# Reading a minibinder's interface with glyoxalase

The binder covers a patch of an alphaproteobacterial glyoxalase where strands present tryptophan, methionine and histidine, and neighbouring loops add prolines, another tryptophan and exposed backbone.

Target sequence: MFDNIHFQSIGVVDMIRARDFYRDILGFEVERDNPHGEGRWIFMALPGARTLLHFDQQDRLTPQDKPALILATGDVDAACEVLRGRGVEPLNGPSDAPWEPGIRWAMIHDSEGNLILLQTKGGS

Starting binder, 68 residues: NERLRELKAYLKKLEDFMADALEKMEAIRASGKNDDASQRQIRILEMAYRMSKQEANRVRVEIAEEEQ

Computed backbone of the complex, before any changes:
Amino acid sequence: MFDNIHFQSIGVVDMIRARDFYRDILGFEVERDNPHGEGRWIFMALPGARTLLHFDQQDRLTPQDKPALILATGDVDAACEVLRGRGVEPLNGPSDAPWEPGIRWAMIHDSEGNLILLQTKGGS
Amino acid sequence: NERLRELKAYLKKLEDFMADALEKMEAIRASGKNDDASQRQIRILEMAYRMSKQEANRVRVEIAEEEQ
Repeated sequence: MFDNIHFQSIGVVDMIRARDFYRDILGFEVERDNPHGEGRWIFMALPGARTLLHFDQQDRLTPQDKPALILATGDVDAACEVLRGRGVEPLNGPSDAPWEPGIRWAMIHDSEGNLILLQTKGGS
Repeated sequence: NERLRELKAYLKKLEDFMADALEKMEAIRASGKNDDASQRQIRILEMAYRMSKQEANRVRVEIAEEEQ
């Protein structure tokens, strides 16, 4: 029936600032970046991922009580060290996730103020 | 039963984390601080609390099934 989530949208205030952050800090690649009507279409993806990230431009973001994006990594602690070197300090952690033994987690903000949860890949 | 003991130990860890998270959130609220950092900390704690509660509920069901 379905074979992929084609894209997921997140809210951004500054399209170019967000594009640069996801590319330069989080390691996404720009898949599409062109004018569209009075706005802009920006789609990004992690290398090797099929699902795209789409930016939905907004005048301002409202405070969020859930992560806008959840990123999996093989090593949350190492990822946090890389991000610190790129000027991004985790809001908390890394620490053990109580809801899933063996999983580490941390939270960051993106350039726009979105909460992003970083966690260990699901184990087996 | 080793599985049952492991499940109960896990549930205890979840419940202890949840109680600690509630304490921390209440301490921030009682402090009167309403700055961005305090509000972010509350939102993070609320998320971690909700995820832990969801897992605790699942584990409680599993414990009940094992005691059957």

Every structure and binding effect here is computed, not measured. Each candidate is one mutation away from the parent, the best design so far.

## Arginine in place of Glu55

Problem: Glu55, on the binder's second helix, rests against target Trp99. Is arginine likely to make the binder stickier?

Solution: Yes, it is predicted to be stickier, and this candidate becomes the parent. Arginine keeps the packing and adds a hydrogen bond to the Trp99 backbone, which probably explains the gain.

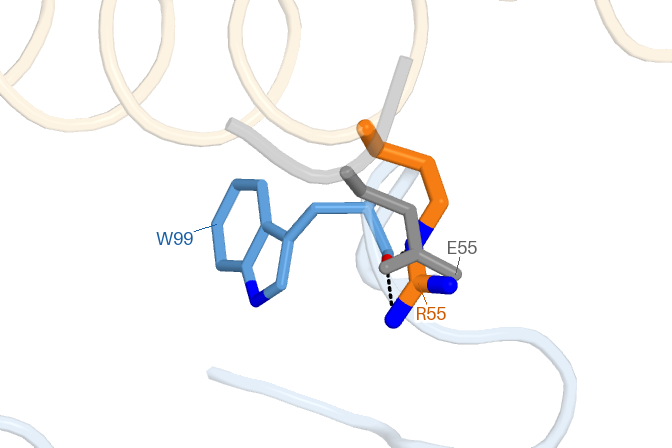
Arginine (orange) in place of Glu55 (gray), with target Trp99 (blue). The close-ups each come from a single predicted structure, whose polar contacts are dashed; some don't hold up in repeat predictions, and the text doesn't count them.

## Tyrosine in place of Leu14

Problem: Leu14, on the first helix, touches target Pro98. How does tyrosine change binding?

Solution: It erodes predicted binding severely, so leucine stays. No reliable bound arrangement emerges, perhaps because the larger, rigid ring cannot fit against the loop.

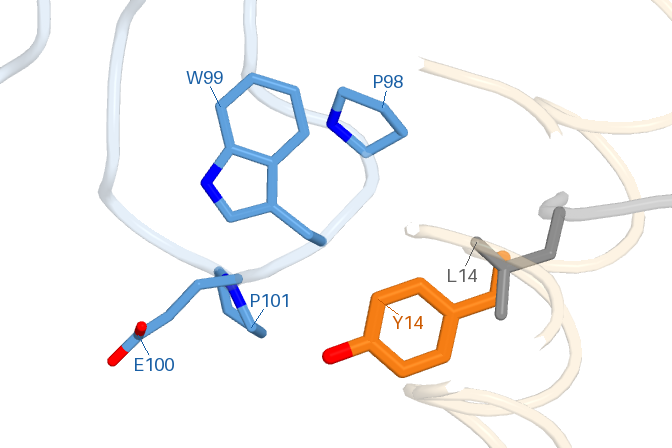
Tyrosine in place of Leu14, with target Pro98 through Pro101.

## Alanine in place of Met47

Problem: Met47, on the second helix, lies against target Pro67 and Trp105. Would alanine be expected to give the target a stronger partner?

Solution: No, a far weaker one is predicted, and the parent stands. The binder's placement becomes uncertain; a lone methyl group probably leaves a nonpolar space unfilled.

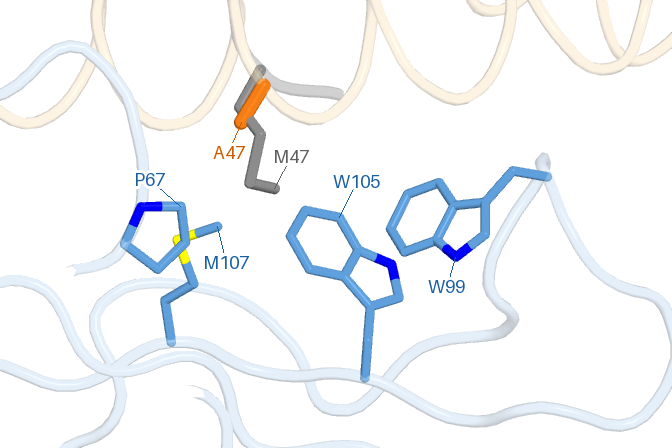
Alanine in place of Met47, with target Pro67, Trp99, Trp105 and Met107.

## Leucine in place of Met51

Problem: Met51, on the second helix, meets target Trp99. True or false: leucine would be predicted to outperform the parent?

Solution: False, the two roughly tie, and methionine stays. Leucine also covers Trp99, apparently an adequate nonpolar substitute. Elsewhere, binder Arg40 reaches target Leu115, while binder Arg43 loses its hydrogen bond to target Gln64.

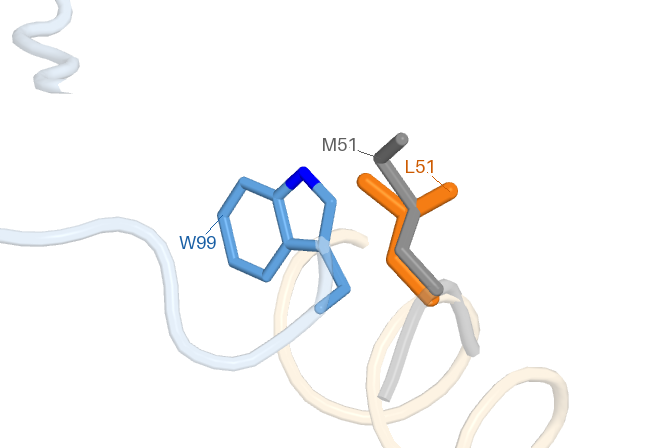
Leucine in place of Met51, with target Trp99.

## Asparagine in place of Met51

Problem: Met51 still leans on target Trp99. Is the binder improved by asparagine?

Solution: It appears not; predicted binding worsens greatly, and the mutation is dropped. Asparagine also touches Trp99, so contact alone cannot explain this. Its polar amide may be costly to bury against the ring.

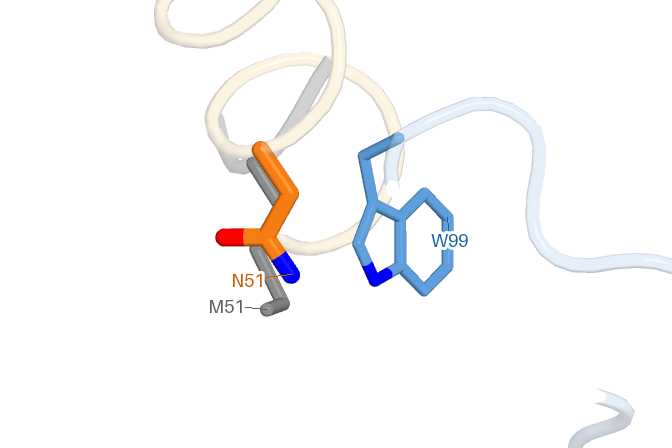
Asparagine in place of Met51, with target Trp99.

## Tryptophan in place of Met47

Problem: Met47 contacts target Pro67 and Trp105. What is the net effect of tryptophan?

Solution: A net gain in predicted binding, giving a new parent. Tryptophan keeps both contacts and adds target Lys66, Trp99, Met107 and Leu117, suggesting that its broad ring fills a hollow methionine only partly occupies. Binder Arg43 also gains target Pro63, and binder Ile44 gains target Asn92.

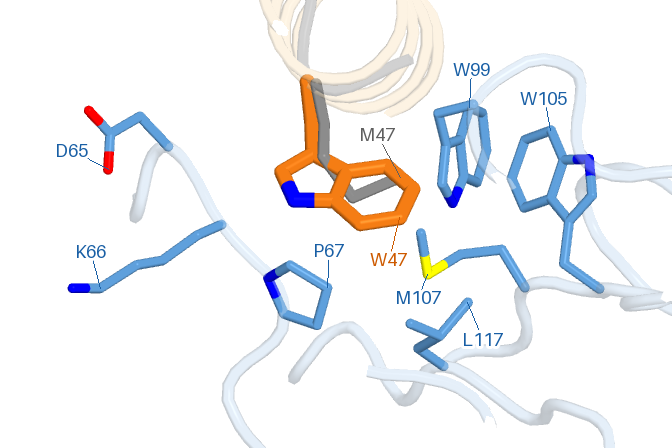
Tryptophan in place of Met47, with target Lys66, Pro67, Trp99, Trp105, Met107 and Leu117.

## Methionine in place of Phe17

Problem: Phe17, on the first helix, sits against target Pro98. Is methionine likely to make the binder stickier?

Solution: No, it is predicted to be less sticky, so phenylalanine stays. Methionine still reaches Pro98, but a flexible chain may match proline's ring less well than an aromatic face does.

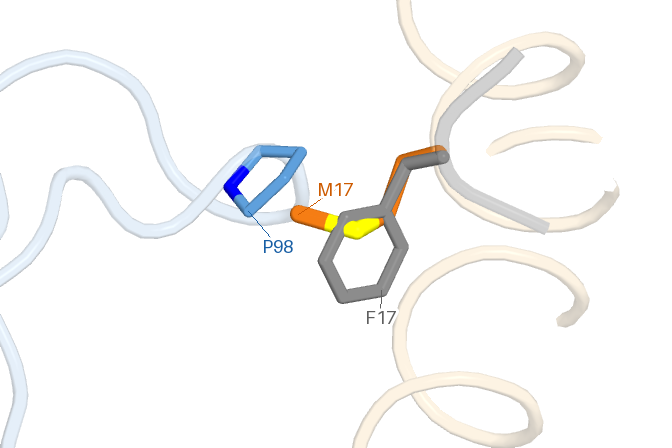
Methionine in place of Phe17, with target Pro98.

## Valine in place of Ser52

Problem: Ser52, on the second helix, only grazes target Pro98 and Trp99. How does valine change binding?

Solution: It erodes modelled binding and is set aside. Valine presses against Pro98, but binder Ala48 loses Trp99. The branched side chain may prop the helix away from the loop.

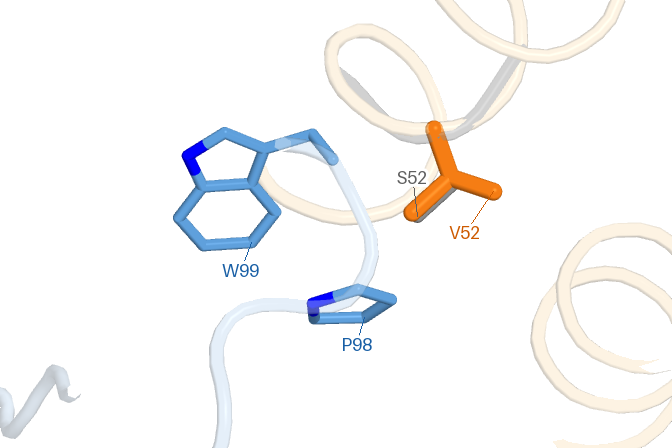
Valine in place of Ser52, with target Pro98 and Trp99.

## Lysine in place of Arg43

Problem: Arg43, on the second helix, touches target Pro63 and hydrogen-bonds to the backbone of target Gln64. Would lysine be expected to make a stronger partner?

Solution: No, an equivalent one is predicted, and arginine stays. Lysine merely brushes target Gln64, Asp65 and Leu115, while binder Arg55 gains a salt bridge with target Glu100, possibly compensating.

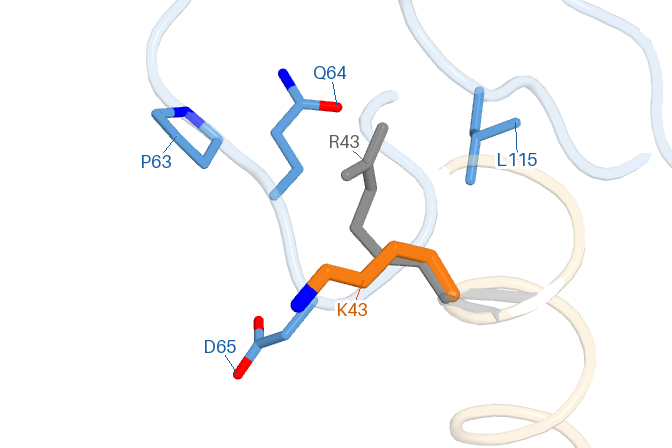
Lysine in place of Arg43, with target Pro63, Gln64, Asp65 and Leu115.

## Lysine in place of Arg50

Problem: Arg50, on the second helix, hydrogen-bonds to the backbone of target Asp65. True or false: lysine would outperform the parent in computed binding?

Solution: False, they come out about level, and the parent stands. Lysine scarcely reaches Asp65, suggesting that this hydrogen bond contributes little.

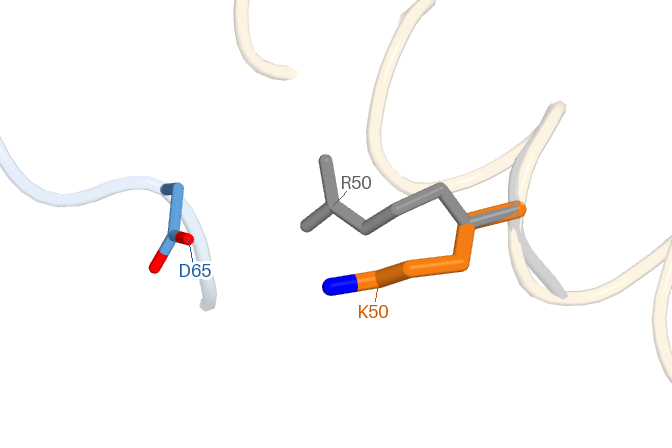
Lysine in place of Arg50, with target Asp65.

## Tryptophan in place of Ser52

Problem: Ser52 makes only glancing contact with target Pro98 and Trp99. Is the binder improved by tryptophan?

Solution: It appears not; predicted binding falls sharply, so serine stays. The complex has no dependable model, and the likeliest reason is too little room for the ring.

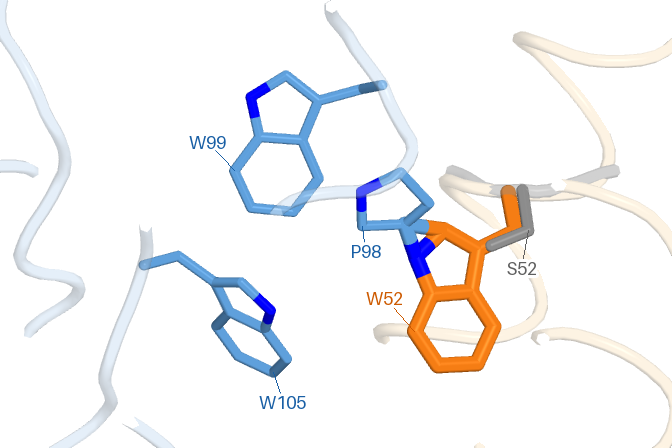
Tryptophan in place of Ser52, with target Pro98, Trp99 and Trp105.

## Valine in place of Tyr10

Problem: Tyr10, on the first helix, lies against target Pro101 and hydrogen-bonds to the backbone of target Pro98. Is valine likely to make the binder stickier?

Solution: No, the prediction is a less sticky binder, so tyrosine stays. Valine, presumably too short, holds no lasting target contact. Binder Arg55 moves its hydrogen bond from the target's Trp99 backbone to that of Pro98 and touches Pro101, apparently without making up the loss.

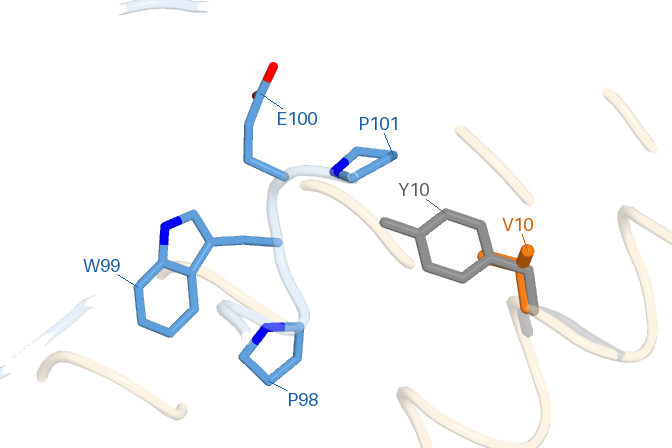
Valine in place of Tyr10, with target Pro98 through Pro101.

## Isoleucine in place of Ser52

Problem: Ser52 lies just within reach of target Pro98 and Trp99. How does isoleucine change binding?

Solution: It erodes predicted binding heavily and is discarded. The binder cannot be placed reliably. With valine harmful and both larger residues more so, crowding is the probable cause.

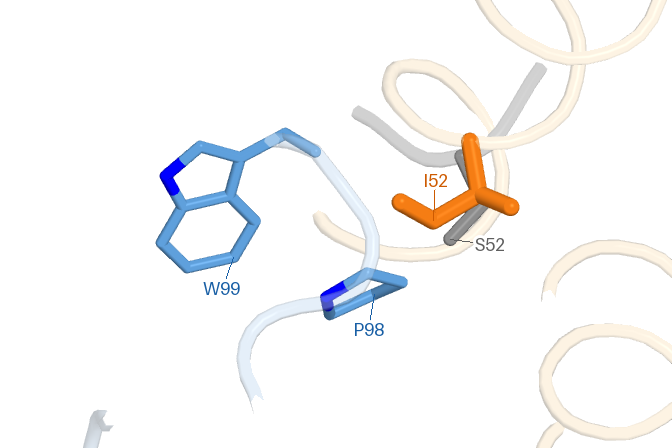
Isoleucine in place of Ser52, with target Pro98 and Trp99.

## Leucine in place of Ala48

Problem: Ala48, on the second helix, nestles against target Trp99 and Trp105. Would leucine be expected to make a stronger partner?

Solution: No, a much weaker one is predicted, so alanine stays. Leucine touches both rings, but binder Ile44 and Trp47 lose Trp105. The extra bulk seems to wedge its neighbours away.

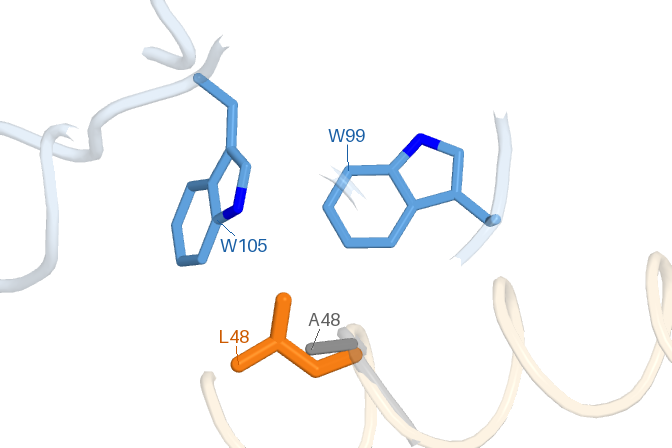
Leucine in place of Ala48, with target Trp99 and Trp105.

## Phenylalanine in place of Tyr10

Problem: Tyr10 touches target Pro101 and hydrogen-bonds to the target's Pro98 backbone. True or false: phenylalanine would outperform the parent in modelled binding?

Solution: False, they essentially tie, and tyrosine stays. Phenylalanine keeps Pro101 without the hydrogen bond, while binder Ile44 loses target Asn92. Set beside valine, this suggests that the ring matters more than the hydroxyl.

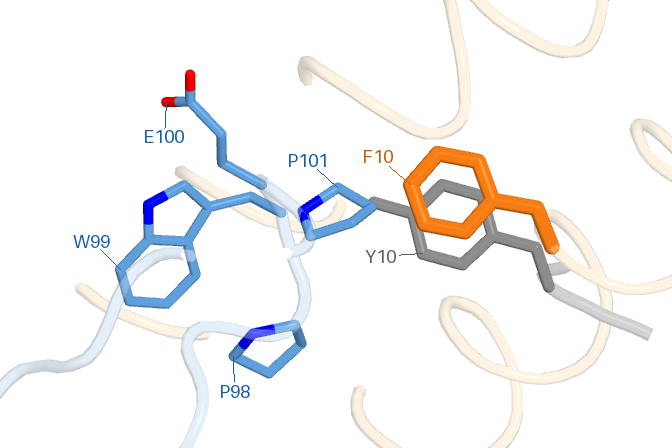
Phenylalanine in place of Tyr10, with target Pro98 through Pro101.

## Alanine in place of Ile44

Problem: Ile44, on the second helix, contacts target Leu91, Asn92, Trp105, Met107 and Leu115. Is the binder improved by alanine?

Solution: It appears not; predicted binding hardly changes, and isoleucine stays. Alanine retains only Met107 and Leu115, while binder Arg40 gains target Gly113. The contacts do not explain why losing so much packing costs so little.

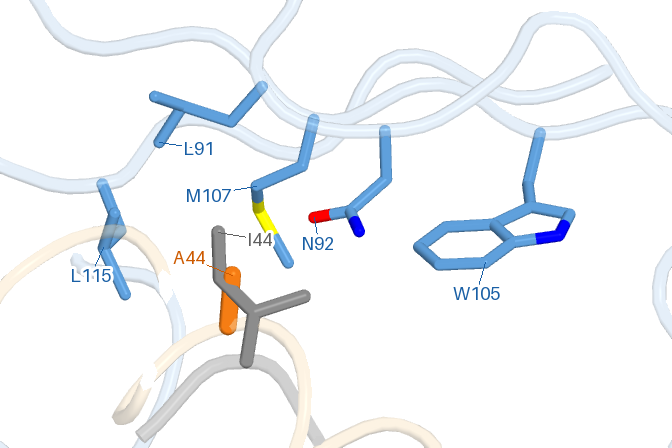
Alanine in place of Ile44, with target Leu91, Asn92, Trp105, Met107 and Leu115.

## Threonine in place of Arg40

Problem: Arg40, on the second helix, rests on target His109. What is the net effect of threonine?

Solution: A net gain in predicted binding, and the mutation is kept. Threonine holds His109 and adds target Leu91, although binder Ile44 loses target Asn92. A compact side chain with a methyl group may suit this spot better than a long, charged one.

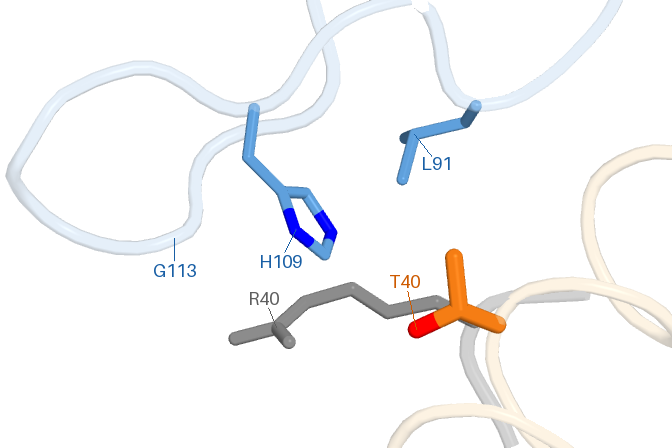
Threonine in place of Arg40, with target Leu91, His109 and Gly113.

## What this target wants from a binder

The best design combines threonine in place of Arg40, tryptophan in place of Met47 and arginine in place of Glu55, and is predicted to bind far better than the start.

Final sequence: NERLRELKAYLKKLEDFMADALEKMEAIRASGKNDDASQTQIRILEWAYRMSKQRANRVRVEIAEEEQ

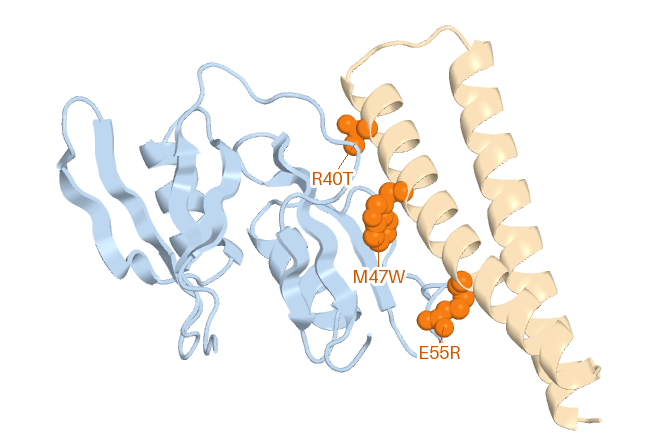
The final complex, with the target pale blue, the binder pale orange and side chains that differ from the start as orange spheres.

On the binder's second helix, the predictions favor a broad aromatic at position 47, spanning target Pro67, Trp99, Trp105 and Met107, and a nonpolar methionine or leucine at 51 against Trp99. Flanking these, they favor compact threonine at 40 and arginine at 55, which reaches the target's backbone. On the first helix, they favor aromatic rings at 10 and 17 and leucine at 14, facing target Pro98 and Pro101.

Binder positions 43 and 50 appear to tolerate lysine, and 44 alanine, each tested singly. The predictions argue against tyrosine at 14, short side chains at 10 or 47, and a polar amide at 51. They also favor keeping 48 and 52 small, since added bulk there seems to disturb the packing around them.